User: Which surface of the target does this nanobody cover? The target is a Knr4/Smi1-like domain-containing protein from Actinotalea ferrariae.

Target sequence: MRDPNLTGLLAELEDQLRRQGAPIVDHLVSGSSDEQIDAVIAPLGIALPEELRVWWRWQDGLADPEVEGGLPGGWEPMSIAHAVARHAEEPHREDGTVGDLYWRDEWLPFAIWGNDVLFVDCGRTDAEGAAAPVRCRRWFGWEGSEADRAQSLAEVVRIWVTALGEGYCVWDPAADLWELRDPGALSALGGLWLF

Starting nanobody: QVQLAESGGGLVQPGGSLRLSCSASGGTVPILTVGWYRQAPGKQRELVASIALDKSGKTNYADSVKGRFTISRDNVEKRVYLEMNNLKPEDTAVYYCNAKNALGEYWGQGTQVTVSS

A model of the two together, with the target as the first chain:
């Protein structure tokens, strides 16, 4: 099953990336088959939301890990193998552990920036099995709030597409980074936390 | 509002070592760069070292501290450190943690480092 809304948004994202001349679009590895995705995910025991399956059918990481800039906000898309490895590496909740940084078994990352991750809370997948909330965890100086999330991966990609299309976020080839030209507009979209 | 907290300053003899620590809270967007600046009495604030928080981890140092100071990040402790070795009297200053994100630039309150006999 495919999510045509997310699939179409990803195609538009690629088009916007090409229009900007962002290098990331030429380094995406072709996505995985459903059989490959199922094999990699199976040991986790997670019911994978359809939108994450669409994400990995779309791409499976970067051909050159040294490519600069990432997707808007600097986000490097993860291969499914990288996502599972990162999930296993994160400290999970332990008895007596107090803190905001332990990882939940149902959280599956899909993009990184340095040590920061975007992840899907697969434990909150909707009744159709299609979408789950997207959240961010950053290691330094950031304390997320309930408002710093998206209700779906499609919402995240829509925010990226809108930011590029409206010029709120622009690729700067001289600096090899994404320039935020209108943080206020990004905040009004509810998406500043992504950037 | 990003709030920065420094620690680790103090009095040390020439040739000694100190490690400064910076933590941050309250941010709504990622911090892109952390730096240490210092200001001695009657002088302008100057960059000592900086580190990018993206995957590059690119560092930069003032010439006067190269080979003696090391800036690093610790993902477990959620801190940025400045390890200062072979300290000299001319390193005496208030040291400030600085953070930059897409919205602006933020400063800690400063921590005194005094290198004296």
């Amino acid at each position: 099953m495919r999510d045509p809304n997310l699939t179409g948004l990803l195609a538009e994202l690629e088009d916007q990336l090409r229009r900007q001349g962002a290098p990331i679009v030429d380094h995406l590895v072709s996505g995985s088959s459903d059989e490959q995705i199922d094999a990699v995910i199976a040991p986790l025991g997670i019911a994978l939301p359809e939108e994450l399956r669409v994400w990995w059918r779309w791409q499976d990481g970067l051909a050159d890990p040294e490519v600069e800039g990432g997707l808007p906000g600097g986000w490097e898309p993860m291969s499914i193998a990288h996502a599972v490895a990162r999930h296993a590496e994160e400290p999970h909740r332990e008895d007596g552990t107090v803190g905001d940084l332990y990882w939940r078994d149902e959280w599956l990352p899909f993009a990184i920036w340095g040590n920061d991750v975007l992840f899907v809370d697969c434990g909150r997948t909707d009744a159709e099995g299609a979408a789950a909330p997207v959240r961010c965890r950053r290691w330094f100086g950031w304390e997320g709030s309930e408002a710093d999330r998206a209700q779906s991966l499609a919402e995240v990609v829509r925010i990226w597409v809108t930011a590029l299309g409206e010029g709120y976020c622009v690729w700067d080839p001289a600096a090899d980074l994404w320039e935020l030209r209108d943080p206020g507009a990004l905040s009004a979209l509810g998406g500043l936390w992504l950037f | 509002q990003v709030q920065l907290a420094e620690s680790g300053g103090g009095l040390v003899q020439p040739g000694g070592s100190l490690r400064l620590s910076c933590s941050a809270s309250g941010g709504t967007v990622p911090i892109l760069t952390v730096g240490w600046y210092r200001q001695a009495p009657g002088k302008q604030r100057e960059l000592v070292a900086s580190i990018a928080l993206d995957k590059s981890g690119k560092t930069n140092y003032a010439d006067s501290v190269k080979g003696r100071f090391t800036i690093s990040r610790d993902n477990v402790e959620k801190r940025v450190y400045l390890e200062m070795n072979n300290l000299k009297p001319e390193d005496t200053a208030v040291y400030y943690c600085n953070a930059k994100n897409a919205l602006g630039e933020y400063w800690g309150q400063g921590t005194q480092v005094t290198v004296s006999s």

Model: It covers an aromatic-rich patch around the target's Trp113, Trp139 and Phe140, using mainly CDR1, CDR2 and nearby framework residues. All structures and outcomes here are computed, and none is measured. Numbering runs sequentially along each chain, without an antibody scheme.

User: The first candidate has serine in place of the binder's Thr28, which grazes target Trp142 and Trp193, and histidine in place of Val29, which rests on target Leu192. Is my colleague right to expect poorer binding?

Model: Yes, predicted binding is far poorer. No reliable pose emerges, so contacts cannot explain the loss.

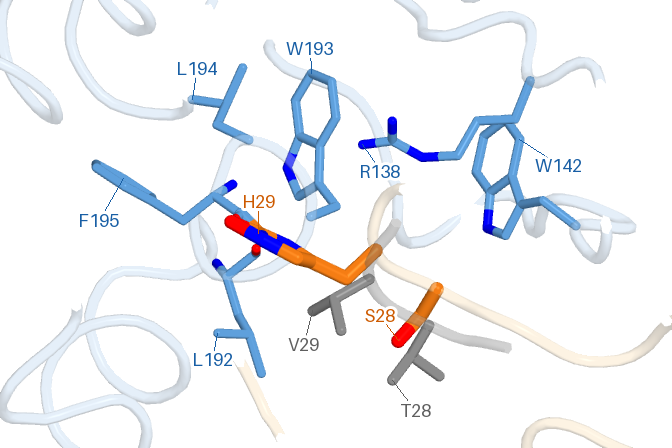
Histidine at binder position 29 and serine at 28 near target Trp142, Leu192 and Trp193, with old side chains gray, new ones orange and target residues blue. The close-ups each come from a single predicted structure, whose polar contacts are dashed; the discussion ignores those that don't recur across predictions.

User: Take tryptophan in place of Pro30 and isoleucine in place of Asp54. Both originals touch target Trp113, and the proline also meets Arg138 and Phe195. Upgrade or downgrade?

Model: A large predicted downgrade, so the starting design remains the current lead. There is no dependable pose; tryptophan may be too bulky, but either replacement could be responsible.

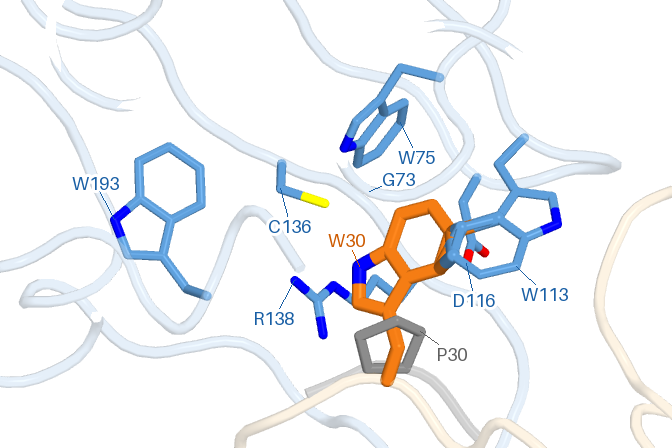
Tryptophan in place of binder Pro30, with target Trp75, Trp113 and Arg138.

User: Would glycine in place of Val29 and leucine in place of Pro30, at those same contacts, weaken predicted binding?

Model: No, it is predicted to be far stronger, and this becomes the current lead. Leu30 lies against target Trp75, Trp113 and Phe195, while Gly29 only skims the surface. Binder Thr28 gains a hydrogen bond to target Asp148 and contact with Leu192, though binder Gly27 loses its backbone bond to Gly141. A more flexible loop probably lets leucine settle among the aromatic rings.

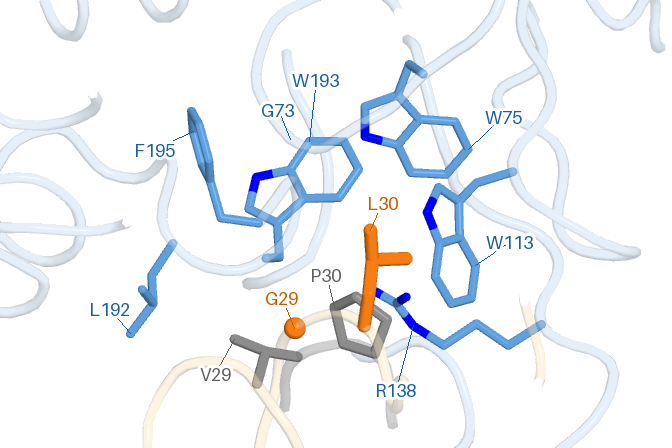
Leucine at binder position 30 and glycine at 29, with target Trp75, Trp113 and Phe195.

User: Tell me plainly whether methionine in place of that lightly touching Gly29, with tyrosine in place of Leu30 among the rings, helps or harms.

Model: It harms predicted binding greatly. Met29 reaches target Leu180, Leu192 and Phe195, and Tyr30 hydrogen-bonds to the backbone of target Gly73. However, the Trp75 contact and both new Thr28 interactions disappear, suggesting that the larger side chains displace the loop.

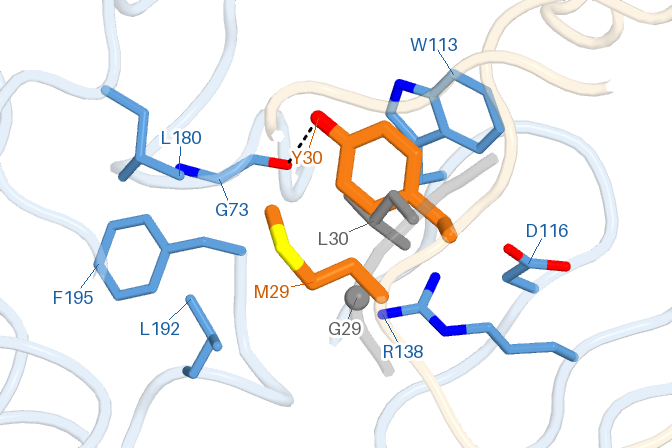
Tyrosine at binder position 30 and methionine at 29, with target Gly73, Leu180 and Phe195.

User: Consider asparagine in place of both Thr28 and Asp54, plus serine in place of Leu30. The originals' target partners include Asp148, Trp113 and Trp75, respectively. Better or worse?

Model: Much worse, by prediction. Ser30 hydrogen-bonds to target Asp116 and Arg138 but gives up Trp75 and Phe195. Asn28 loses the Asp148 bond, while Asn54 stays on Trp113. The new polar bonds apparently cannot repay the lost packing.

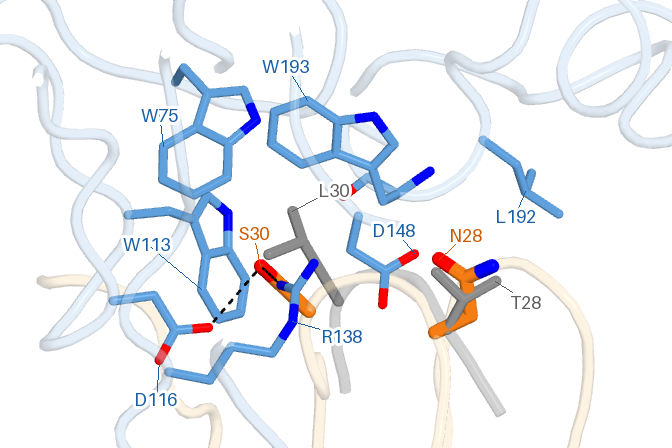
Serine at binder position 30 and asparagine at 28, with target Asp116, Arg138 and Asp148.

User: Up, down or flat: binding with serine in place of Thr28, which meets target Asp148 and Leu192, and valine in place of CDR3's Ala102, which sits on target Leu180?

Model: Up in the predictions, and both replacements join the current lead. Ser28 keeps the Asp148 bond without the Leu192 contact, while Val102 touches target Phe195 as well as Leu180. The added hydrophobic contact may explain the gain, though the two effects cannot be separated.

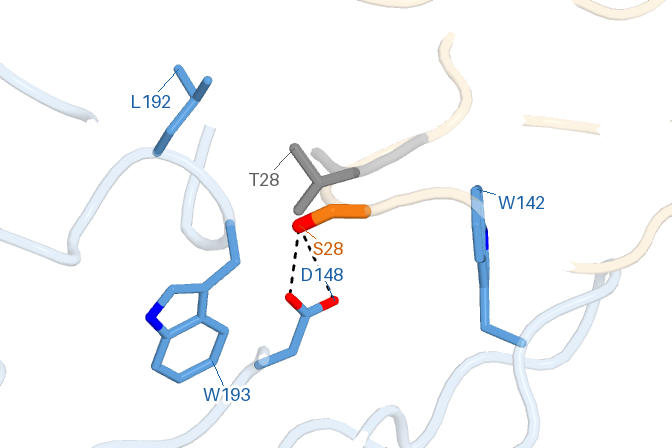
Serine in place of binder Thr28, with target Asp148 and Leu192.

User: Now tyrosine goes in place of both Leu30, among the rings, and Ile31, on target Phe140. My colleague expects weaker binding. Do you agree?

Model: Yes, predicted binding is far weaker. Tyr31 still meets Phe140, but Tyr30 leaves target Trp75 for Gly73 and Gly74. Binder Ser28 loses its Asp148 bond and Val102 its Phe195 contact, so the rings may not fit without shifting their neighbours.

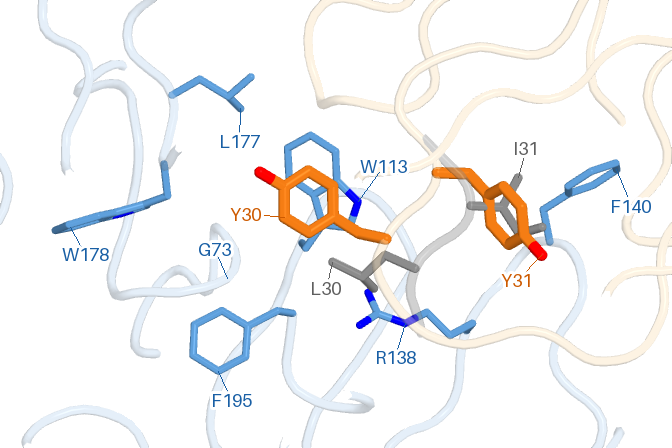
Tyrosines at binder positions 30 and 31, with target Gly73, Trp113 and Phe140.

User: What about valine in place of Gly29, whose backbone now bonds to target Arg138, and glutamate in place of Leu32, on target Trp113? Upgrade or downgrade?

Model: A large predicted downgrade. Val29 meets target Leu192 and Phe195, but the bonds to Arg138 and Asp148 vanish. Glu32 stays against Trp113, where partly burying a negative charge is probably costly.

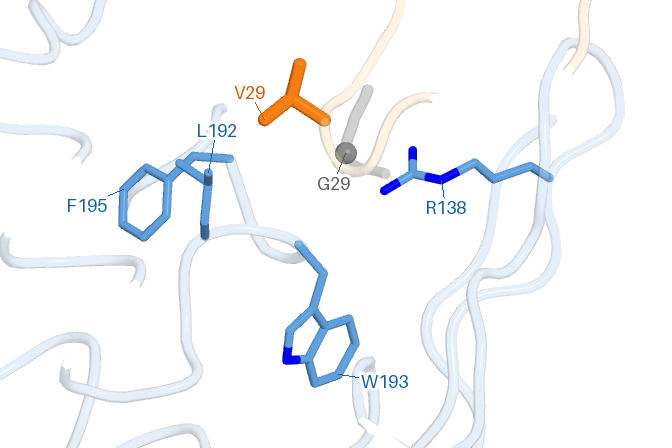
Valine in place of binder Gly29, with target Arg138, Leu192 and Phe195.

User: Suppose tyrosine stands in place of Leu30, Leu32 and Val102, which together cover target Trp75, Trp113, Leu180 and Phe195. Is that expected to bind less well?

Model: Yes, far less well in the predictions. Tyr30 hydrogen-bonds to target Gly73 and Trp113 but loses Trp75. Tyr32 keeps Trp113, and Tyr102 keeps only Leu180. The bonds from binder Ser28 and Gly29 break, which suggests crowding.

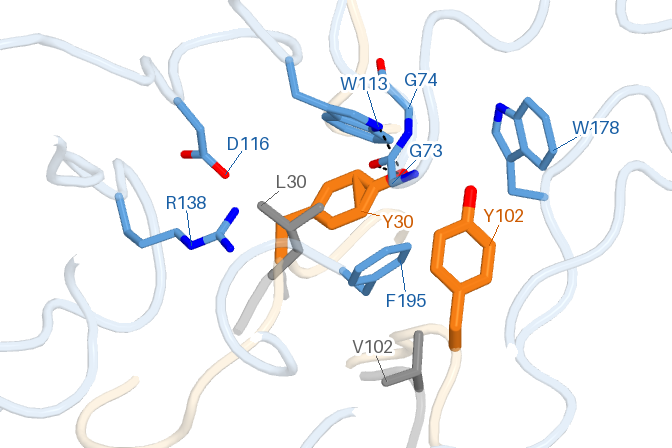
Tyrosines at binder positions 30 and 102, with target Gly73, Trp113 and Phe195.

User: Does it help or harm to put serine in place of Gly29, bonded to target Arg138, and isoleucine in place of CDR2's Leu53, which spans target Trp113, Trp139 and Phe140?

Model: It harms modelled binding badly. Ile53 keeps both tryptophans but misses Phe140, perhaps because it branches closer to the backbone. Ser29 loses the Arg138 bond and Ser28 the Asp148 bond, so either loop could be at fault.

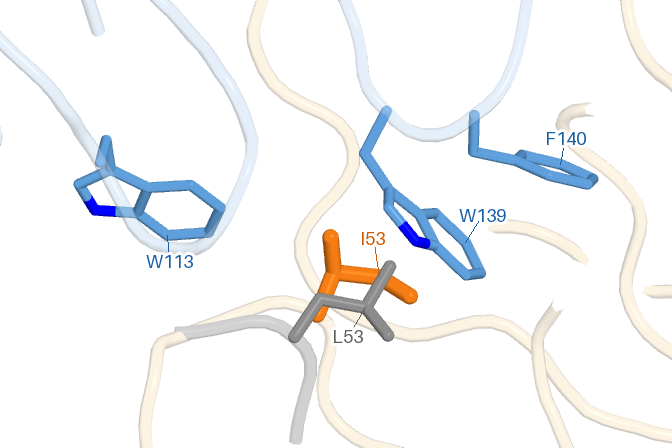
Isoleucine in place of binder Leu53, with target Trp113, Trp139 and Phe140.

User: This candidate has valine in place of Gly26, which brushes target Gly141, plus phenylalanine in place of Leu32 and threonine in place of Asp54, both on target Trp113. Better or worse?

Model: Predicted binding is far worse. Without a trustworthy pose, the cause stays open.

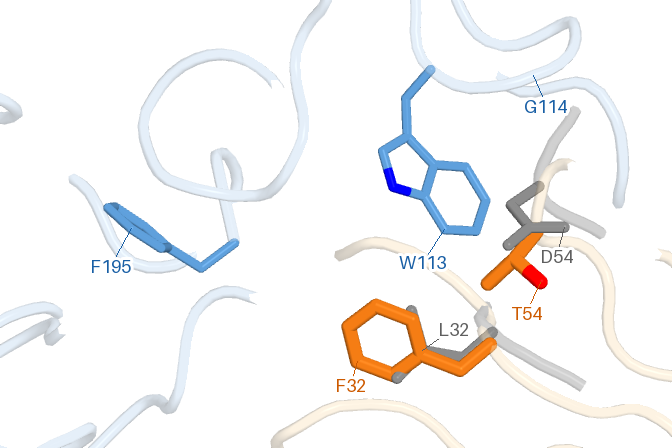
Threonine at binder position 54 and phenylalanine at 32, with target Trp113, Gly114 and Phe195.

User: Take histidine in place of Gly29, arginine in place of Leu30 and asparagine in place of Asp54. The originals meet the target's Arg138, aromatic cluster and Trp113, respectively. Up, down or flat?

Model: Predicted binding goes up, making this the current lead. Arg30 retains target Trp75, Trp113 and Phe195 and hydrogen-bonds to the backbones of Gly73, Leu194 and Phe195. Its long stem plausibly does leucine's job while its tip finds polar partners, though no replacement is isolated. His29 keeps the Arg138 bond and adds target Trp193, and Asn54 remains on Trp113.

The backbones of binder Gly27 and Ser28 also gain bonds to target Arg138 and Arg149, respectively. In exchange, the Asp148 bond goes, as do Val102's contact with Leu180 and binder Leu103's packing against Leu192.

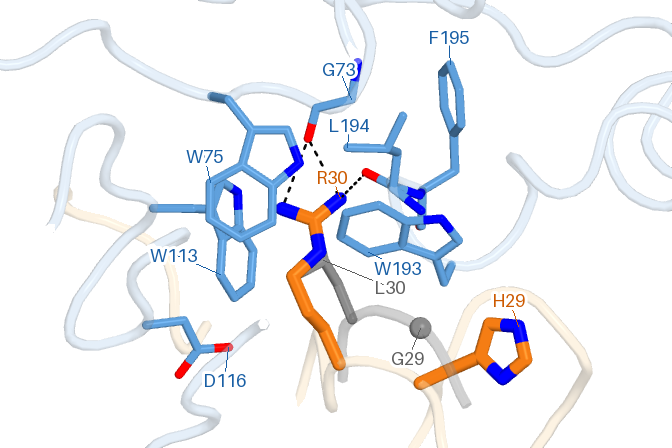
Arginine at binder position 30 and histidine at 29, with target Gly73, Trp75, Trp193 and Phe195.

User: My colleague predicts poorer binding with tyrosine in place of Leu53, on its three target aromatics, and tryptophan in place of Leu103, which now grazes target Leu192. Is that so?

Model: Yes, the predicted loss is large. No convincing pose is available to explain it, although tyrosine might overfill the space at 53.

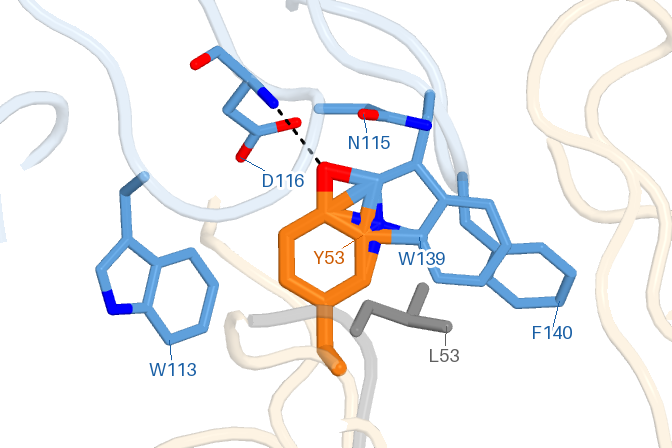
Tyrosine in place of binder Leu53, with target Trp113, Trp139 and Phe140.

User: Upgrade or downgrade: leucine in place of His29, on target Trp193, and serine in place of Lys55, which bonds to target Pro65's backbone and forms a salt bridge with Glu76?

Model: A predicted downgrade. Leu29 preserves histidine's contacts and adds target Leu192, but Ser55 is too short to keep either of lysine's bonds. That loss is the likelier cause.

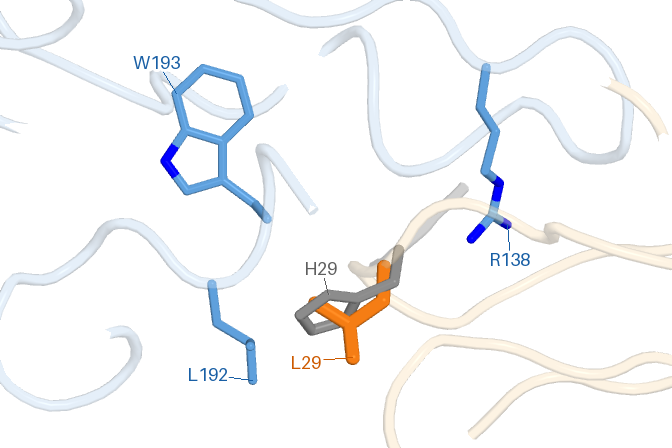
Leucine in place of binder His29, with target Arg138, Leu192 and Trp193.

User: Would predicted binding suffer with leucine in place of Ser28, backbone-bonded to target Arg149, and asparagine in place of Arg30, in the target's aromatic cluster?

Model: Yes, it is predicted to suffer severely, with no reliable pose to inspect. Asparagine may lack arginine's reach, but Leu28 could also contribute.

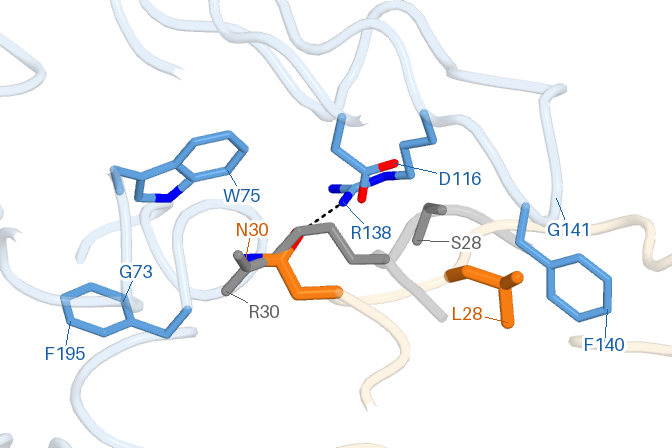
Asparagine at binder position 30 and leucine at 28, with target Gly73, Trp75, Arg138 and Phe195.

User: Which design is best overall?

Model: The one carrying Ser28, His29, Arg30, Asn54 and Val102. It has a confidently modelled interface and is predicted to bind far better than the start.

Final sequence: QVQLAESGGGLVQPGGSLRLSCSASGGSHRILTVGWYRQAPGKQRELVASIALNKSGKTNYADSVKGRFTISRDNVEKRVYLEMNNLKPEDTAVYYCNAKNVLGEYWGQGTQVTVSS

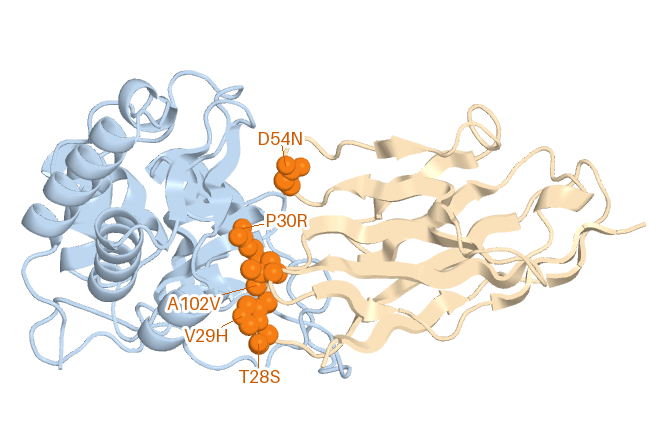
The whole final complex, with the target pale blue, the binder pale orange and side chains that differ from the start as orange spheres.

User: So what does this target want from a binder?

Model: The predictions favor a flexible side chain at binder position 30 that lies against target Trp75, Trp113 and Phe195: leucine, or arginine with its extra backbone bonds. They also favor a CDR1 backbone bonded to target Arg138, serine at 28 and a modest hydrophobic residue such as valine at 102. Position 29 seems to depend on its neighbours, since Ser28 with His29 fares badly beside Pro30 yet appears in the best design.

Elsewhere, the favored binder keeps aliphatic Ile31, Leu32 and Leu53 over the target's Trp113, Trp139 and Phe140 patch, with Lys55 paired to target Glu76. Because replacements always come in groups, the cautions are inferences: avoid aromatic or short polar residues at 30, rings or negative charge at 32, reshaping Leu53 and shortening Lys55.